Client: Which surface of the target does this binder cover?

Consultant: It covers a helix and an adjoining loop residue near the N-terminus of a bacterial response regulator. Alanine, leucine and methionine form a nonpolar patch there, bordered by glutamates.

Client: Here is the target, possibly one domain of the full protein: MKILIVEDEALLAMELESEVEEAGHEIVGVAAESKQALSLIEKSSPQFAFVDIQLLDGPTGIDVGRHLASRSIPYVFVSGNLKRIPEDFAGALGAIEKPYTMNGLQNALEFIDTIVNGEHQSVTAPPSLVLSPRLLAALSA

And here is the starting minibinder, 67 residues long: GPLSPARQASLEERVPRFVPRLAAYLAELGLFDRPVREKMEAFGRRFFLTGSYEEKEAAFRREFINQ

This is the structural model for those sequences.
Amino acid sequence: MKILIVEDEALLAMELESEVEEAGHEIVGVAAESKQALSLIEKSSPQFAFVDIQLLDGPTGIDVGRHLASRSIPYVFVSGNLKRIPEDFAGALGAIEKPYTMNGLQNALEFIDTIVNGEHQSVTAPPSLVLSPRLLAALSA
Amino acid sequence: GPLSPARQASLEERVPRFVPRLAAYLAELGLFDRPVREKMEAFGRRFFLTGSYEEKEAAFRREFINQ
């Protein structure tokens, strides 16, 4: 997949880039604030995104997420505080809570790849990924 | 102890990609006065061998911030 990373913690972003590349995906960009993220979404047309709620310009990751959803681009939040996520998850597939393990990230990315690429069989979400209510309901049907 | 051949090969690919990203970040922080490539490569190797992100962040601060 072509993946966008929206994360203002540079060492974490570098680690995410490395893990995404190790899994055989492509990084289309890294954004530390919402304006840069919106520009990359338009310019690079990502297939998936990781989006931190807290960015350099404030808790603007929610706005980035709603923009991704408006373009039908699947994404997950990455957050140190899942309570900041709106009840509708702003249209995200789910969320990964910080701190997370690299195994937990790899498992989440594998599951996401399965869901995004049309695999909708009986798949079980890993413990590292909190599903949105909408996705949880869809997988339970 | 010594790394497995597969993990060593992975590390040899990941560190060269990490170093320019680390250099760009140090420059952004105004800490890129004259970073030695060997120091950045050594940090990169530790970075991918360290288990937790908190330990990686602490190591970065110790190596490049808290002198």

How should I read the outcomes?

Consultant: Structures and outcomes alike are computed, not measured. Each step is compared with the parent sequence, the best design up to that point.

Client: What does R to D at position 21 do, in the binder's first helix?

Consultant: It is predicted to be severely damaging. R21 lies against target M14 and E17 and forms salt bridges with E17 and E21. Aspartate would probably repel those glutamates, though the variant cannot be placed reliably.

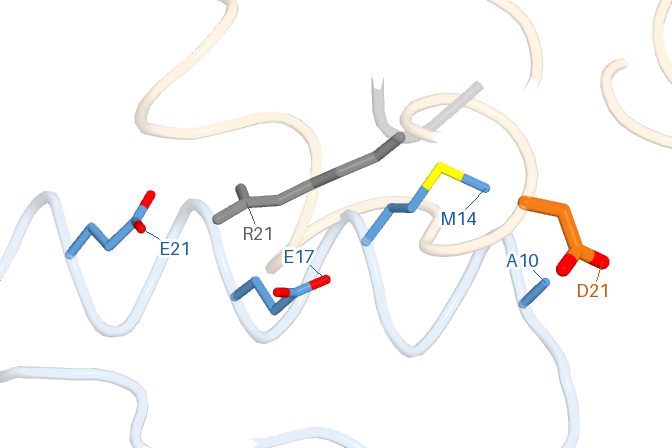
R to D at position 21, overlaid on the parent pose near target M14, E17 and E21, with the old side chain gray, the new one orange and target residues blue. In every panel, a dashed line is a polar contact in that particular model; the discussion ignores those that don't recur across predictions.

Client: And Y to L at position 25, one turn along?

Consultant: Computed binding goes down sharply. The binder's Y25 covers target A10 and M14, and with leucine no dependable arrangement emerges. A smaller side chain may be unable to span both.

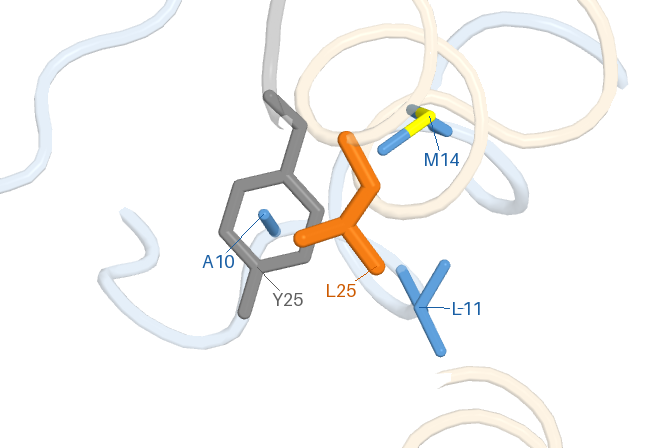
Y to L at position 25, overlaid on the parent pose near target A10, L11 and M14.

Client: What about R to K at position 21?

Consultant: That is predicted to be tolerated, with about equal binding. Lysine keeps the contacts with target M14 and E17 and the salt bridges to E17 and E21, suggesting that either long, positive side chain serves. The parent sequence retains arginine.

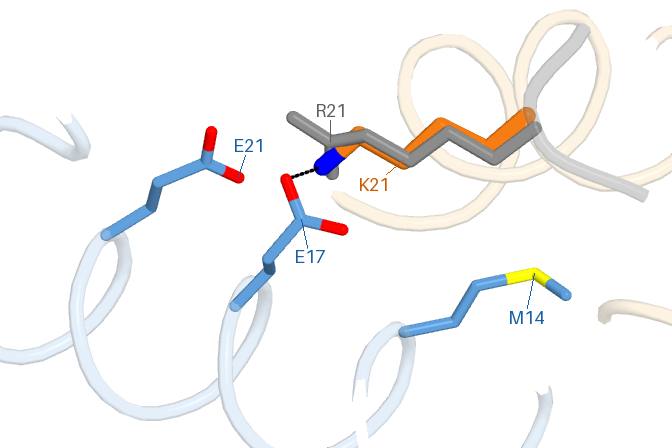
R to K at position 21, with target M14, E17 and E21.

Client: How does S to R at position 10 fare, early in the first helix?

Consultant: It is predicted to weaken binding. Serine hydrogen-bonds to target E22, whereas arginine rests against it without a salt bridge. The binder's R17 also loses its bridge to target E21, which may contribute.

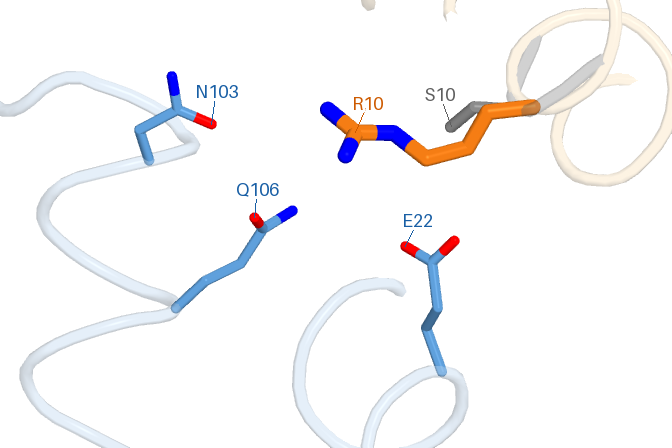
S to R at position 10, with the parent overlaid on the new pose near target E22, N103 and Q106.

Client: What happens with R to L at position 21?

Consultant: There is a large predicted loss, and the binder's placement becomes uncertain. Leucine might still touch target M14, but it cannot pair with E17 or E21. Together with aspartate and lysine, this points to a need for positive charge.

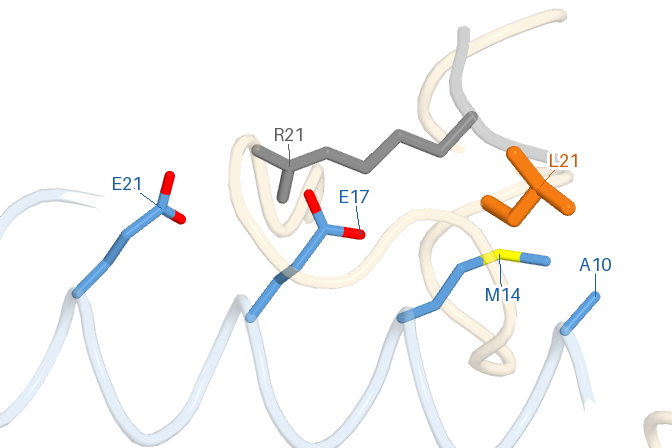
R to L at position 21, overlaid on the parent pose near target M14, E17 and E21.

Client: And K to A at position 56, in the third helix?

Consultant: This mutation is predicted to destabilize the complex greatly. K56 lies along target E15 and forms a salt bridge with it. Alanine has neither the reach nor the charge, perhaps explaining why no clear binding mode appears.

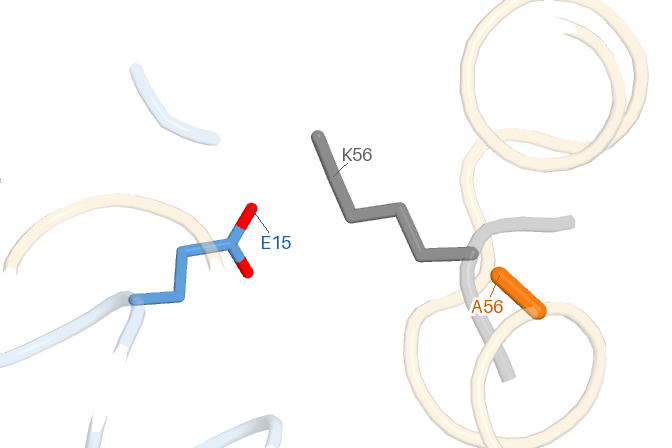
K to A at position 56, overlaid on the parent pose near target E15.

Client: What does Y to M at position 53 do, in the same helix?

Consultant: It is predicted to be advantageous, and joins the parent sequence. Tyrosine contacts target L11 and L12 and hydrogen-bonds to the L12 backbone. Methionine gives up that bond but touches both leucines and target E15, while the binder's K56 keeps only its salt bridge to E15. A flexible, nonpolar chain may fit this patch more closely.

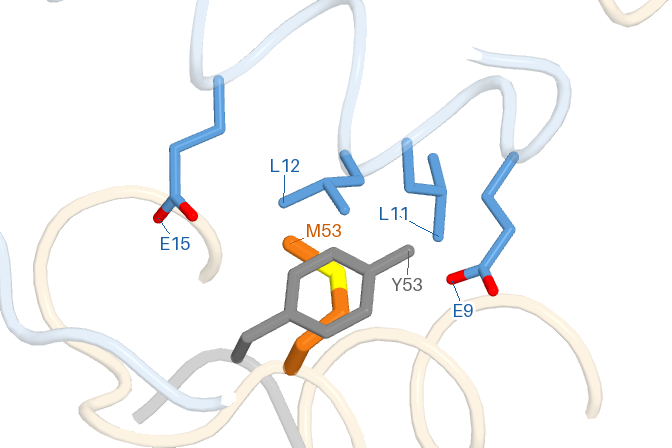
Y to M at position 53, with target E9, L11, L12 and E15.

Client: How about F to I at position 48, in the second helix?

Consultant: Computed binding falls steeply, leaving no trustworthy model of the complex. The F48 ring sits against target S18, and the shorter, branched isoleucine may not fill that space.

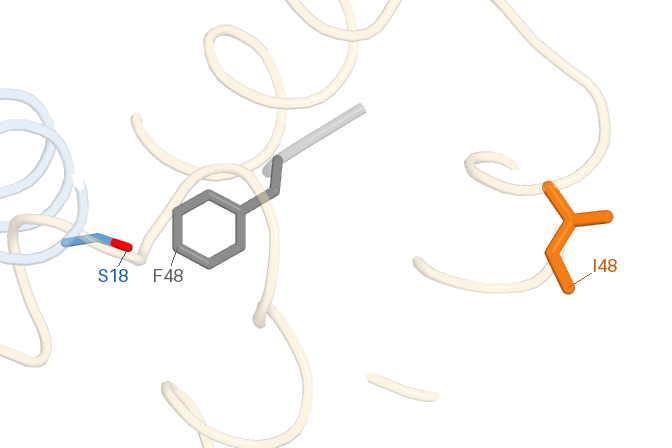
F to I at position 48, overlaid on the parent pose near target S18.

Client: And next door, F to N at position 47?

Consultant: That is predicted to be highly damaging. F47 presses against target L11 and E15. The variant's contacts are uncertain, but a small, polar asparagine would presumably cover the leucine poorly.

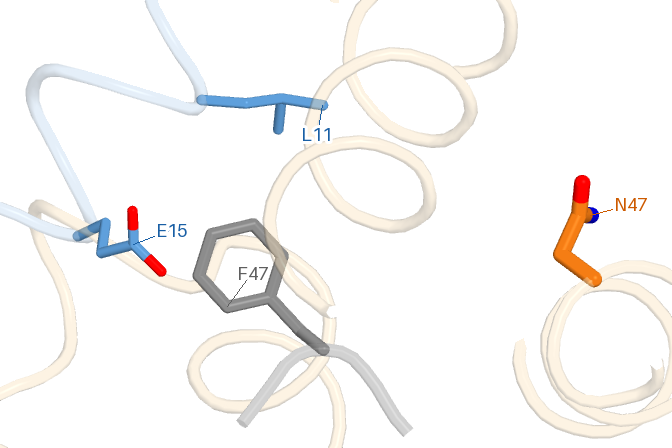
F to N at position 47, overlaid on the parent pose near target L11 and E15.

Client: What comes of F to V at position 48?

Consultant: A heavy predicted loss, with no convincing placement. Valine has even less reach toward target S18 than isoleucine. Both also branch near the backbone, which suits helices less well, so lost contact may not be the only cause.

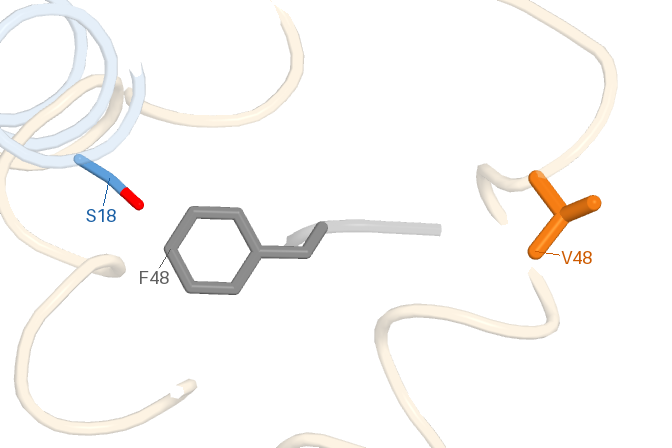
F to V at position 48, overlaid on the parent pose near target S18.

Client: And F to L at position 47?

Consultant: It is predicted to weaken binding greatly, and the docking is unresolved. Since nonpolar leucine fares badly just as asparagine does, the contact with target L11 and E15 seems to need the ring's size or flat shape.

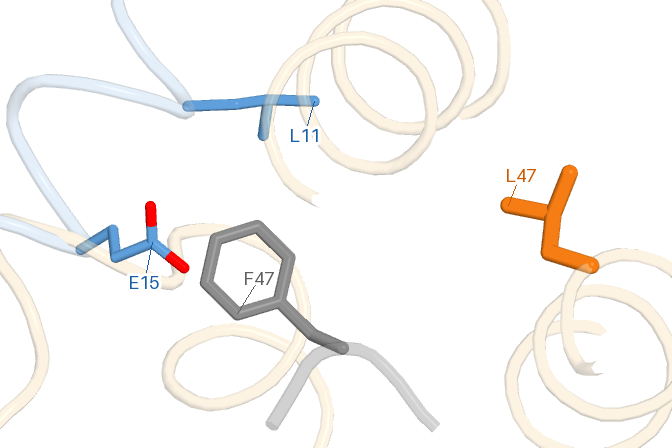
F to L at position 47, overlaid on the parent pose near target L11 and E15.

Client: What does E to Q at position 57 do, in the third helix?

Consultant: Computed binding is essentially unchanged. The binder's E57 sits near the similarly charged target E9; glutamine hydrogen-bonds to E9 instead and touches target L11. These contacts look more favorable, so they don't explain the flat result. The parent sequence keeps E57.

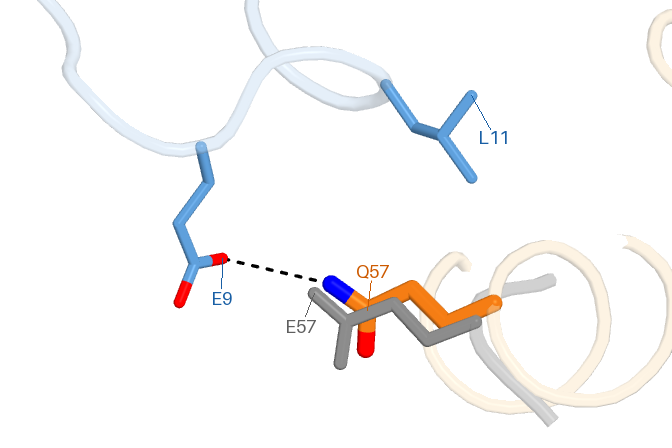
E to Q at position 57, with target E9 and L11.

Client: How does E to R at position 13 fare, in the first helix?

Consultant: It is predicted to strengthen binding and is carried forward. Glutamate has no steady target contact here, while arginine forms a salt bridge with target E22. Reversing the charge probably also suits this acidic surface more generally.

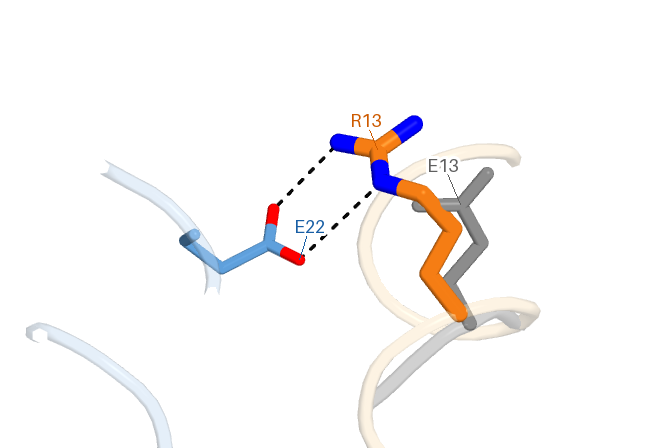
E to R at position 13, with target E22.

Client: And P to A at position 35, in a binder loop?

Consultant: Computed binding goes up, so A35 enters the parent sequence. Neither residue makes steady contact with the target, and the interface offers no explanation. An effect on the binder's own shape is possible.

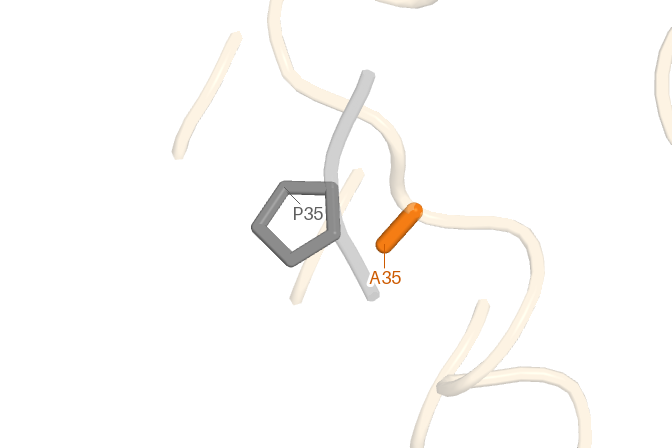
P to A at position 35, with no target residue close enough to be drawn.

Client: What about M to K at position 53?

Consultant: This step is predicted to destabilize the complex severely, with no reliable geometry. Methionine touches target L11, L12 and E15. Lysine could in principle pair with E15, but placing a charge against the leucines probably costs more.

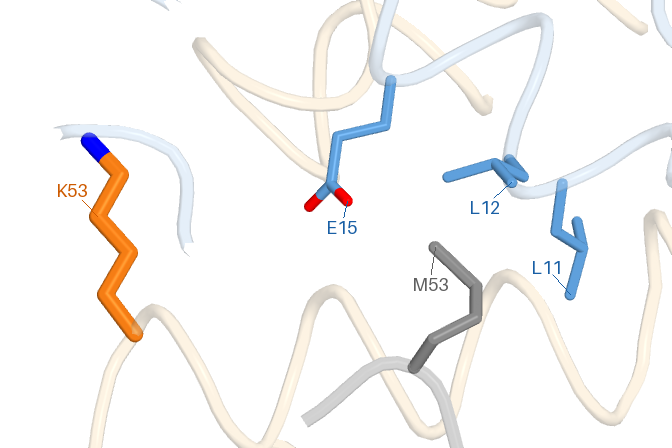
M to K at position 53, overlaid on the parent pose near target L11, L12 and E15.

Client: And M to E at position 53?

Consultant: The predicted loss is again large, and the binder's position unclear. Glutamate would bring charge to the same target leucines and might also repel E15. Neither sign of charge appears to suit this spot.

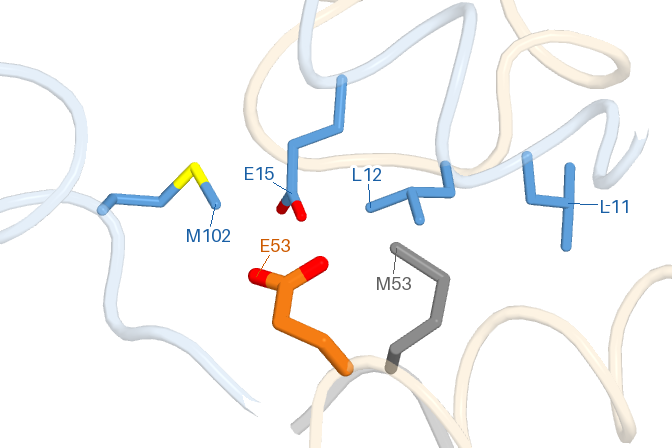
M to E at position 53, overlaid on the parent pose near target L11, L12, E15 and M102.

Client: What does M to W at position 53 do?

Consultant: Computed binding drops a long way. Tryptophan still touches target L11, L12 and E15, and the binder's E57 is no longer close to target E9, so the contacts don't account for it. The bulky ring may disturb the fit.

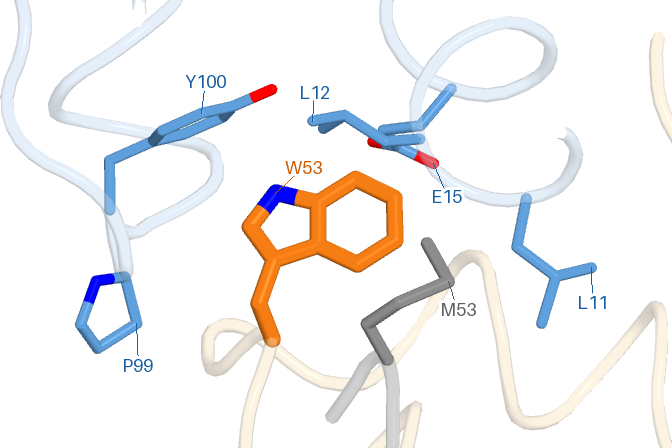
M to W at position 53, with target L11, L12, E15, P99 and Y100.

Client: How about R to L at position 14, in the first helix?

Consultant: It is predicted to be very damaging. In the parent sequence, R14 forms a salt bridge with target E19 and leans against E22. Leucine cannot keep that bridge, which may be why the variant finds no well-defined placement.

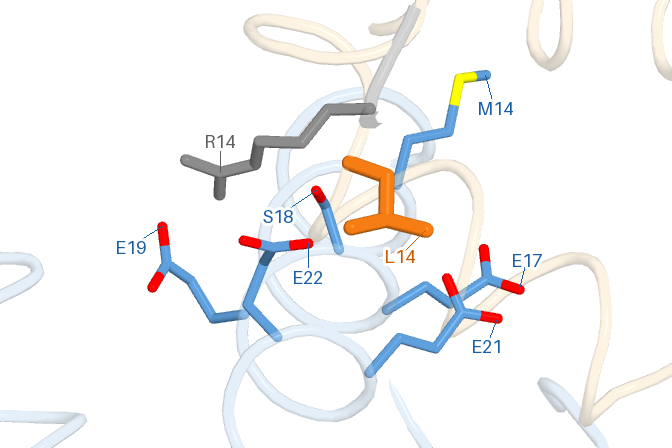
R to L at position 14, overlaid on the parent pose near target S18, E19 and E22.

Client: And S to Y at position 10?

Consultant: That is predicted to weaken binding drastically, leaving the arrangement in doubt. Serine now only grazes target E22. Given the arginine result too, large side chains may be hard to accommodate here.

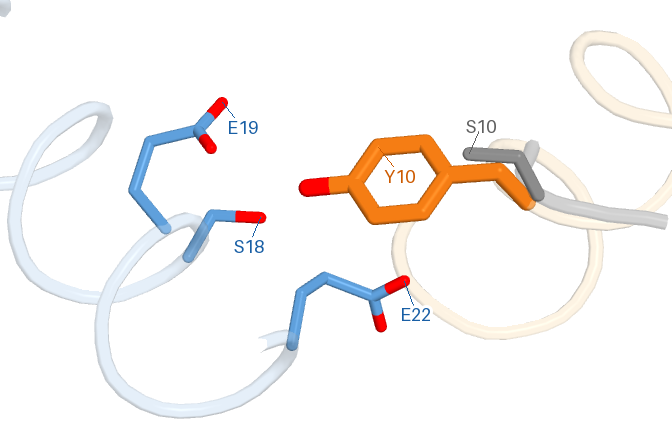
S to Y at position 10, overlaid on the parent pose near target S18, E19 and E22.

Client: Which design ranks best overall?

Consultant: This one: GPLSPARQASLERRVPRFVPRLAAYLAELGLFDRAVREKMEAFGRRFFLTGSMEEKEAAFRREFINQ

It carries Y to M at position 53, E to R at position 13 and P to A at position 35. Its predicted binding is far better than the starting design's, and its interface is modelled with confidence.

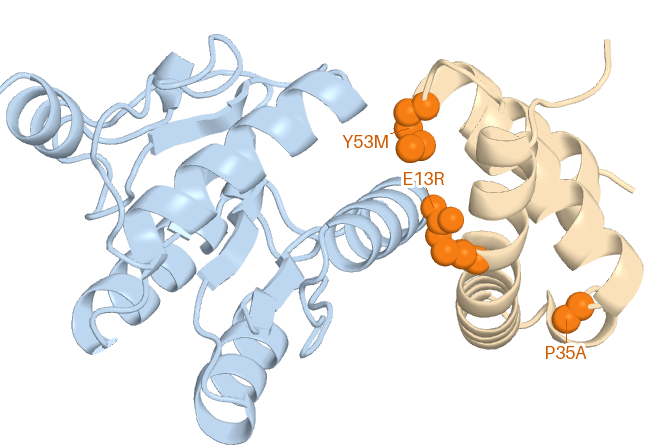
The whole final complex, with the target pale blue, the binder pale orange and side chains that differ from the start as orange spheres.

Client: So what does this target want from a binder?

Consultant: The predictions favor long, positive side chains facing its glutamates: binder R13 at target E22, R14 at E19, R17 at E21, arginine or lysine at position 21 for E17 and E21, and K56 at E15.

They also favor well-fitted nonpolar cover: binder Y25 over target A10 and M14, F47 over L11 and E15, F48 against S18, and a flexible M53 across L11, L12 and E15. Binder F18 and F60 contact target M14 and L11 respectively, though they, like R17, are not varied here. Away from the interface, alanine is favored over proline at binder position 35.

On the binder, the predictions argue against removing the positive charge at 14, 21 or 56, swapping the rings at 25, 47 or 48 for smaller side chains, placing a charge or tryptophan at 53, and putting a large residue at 10.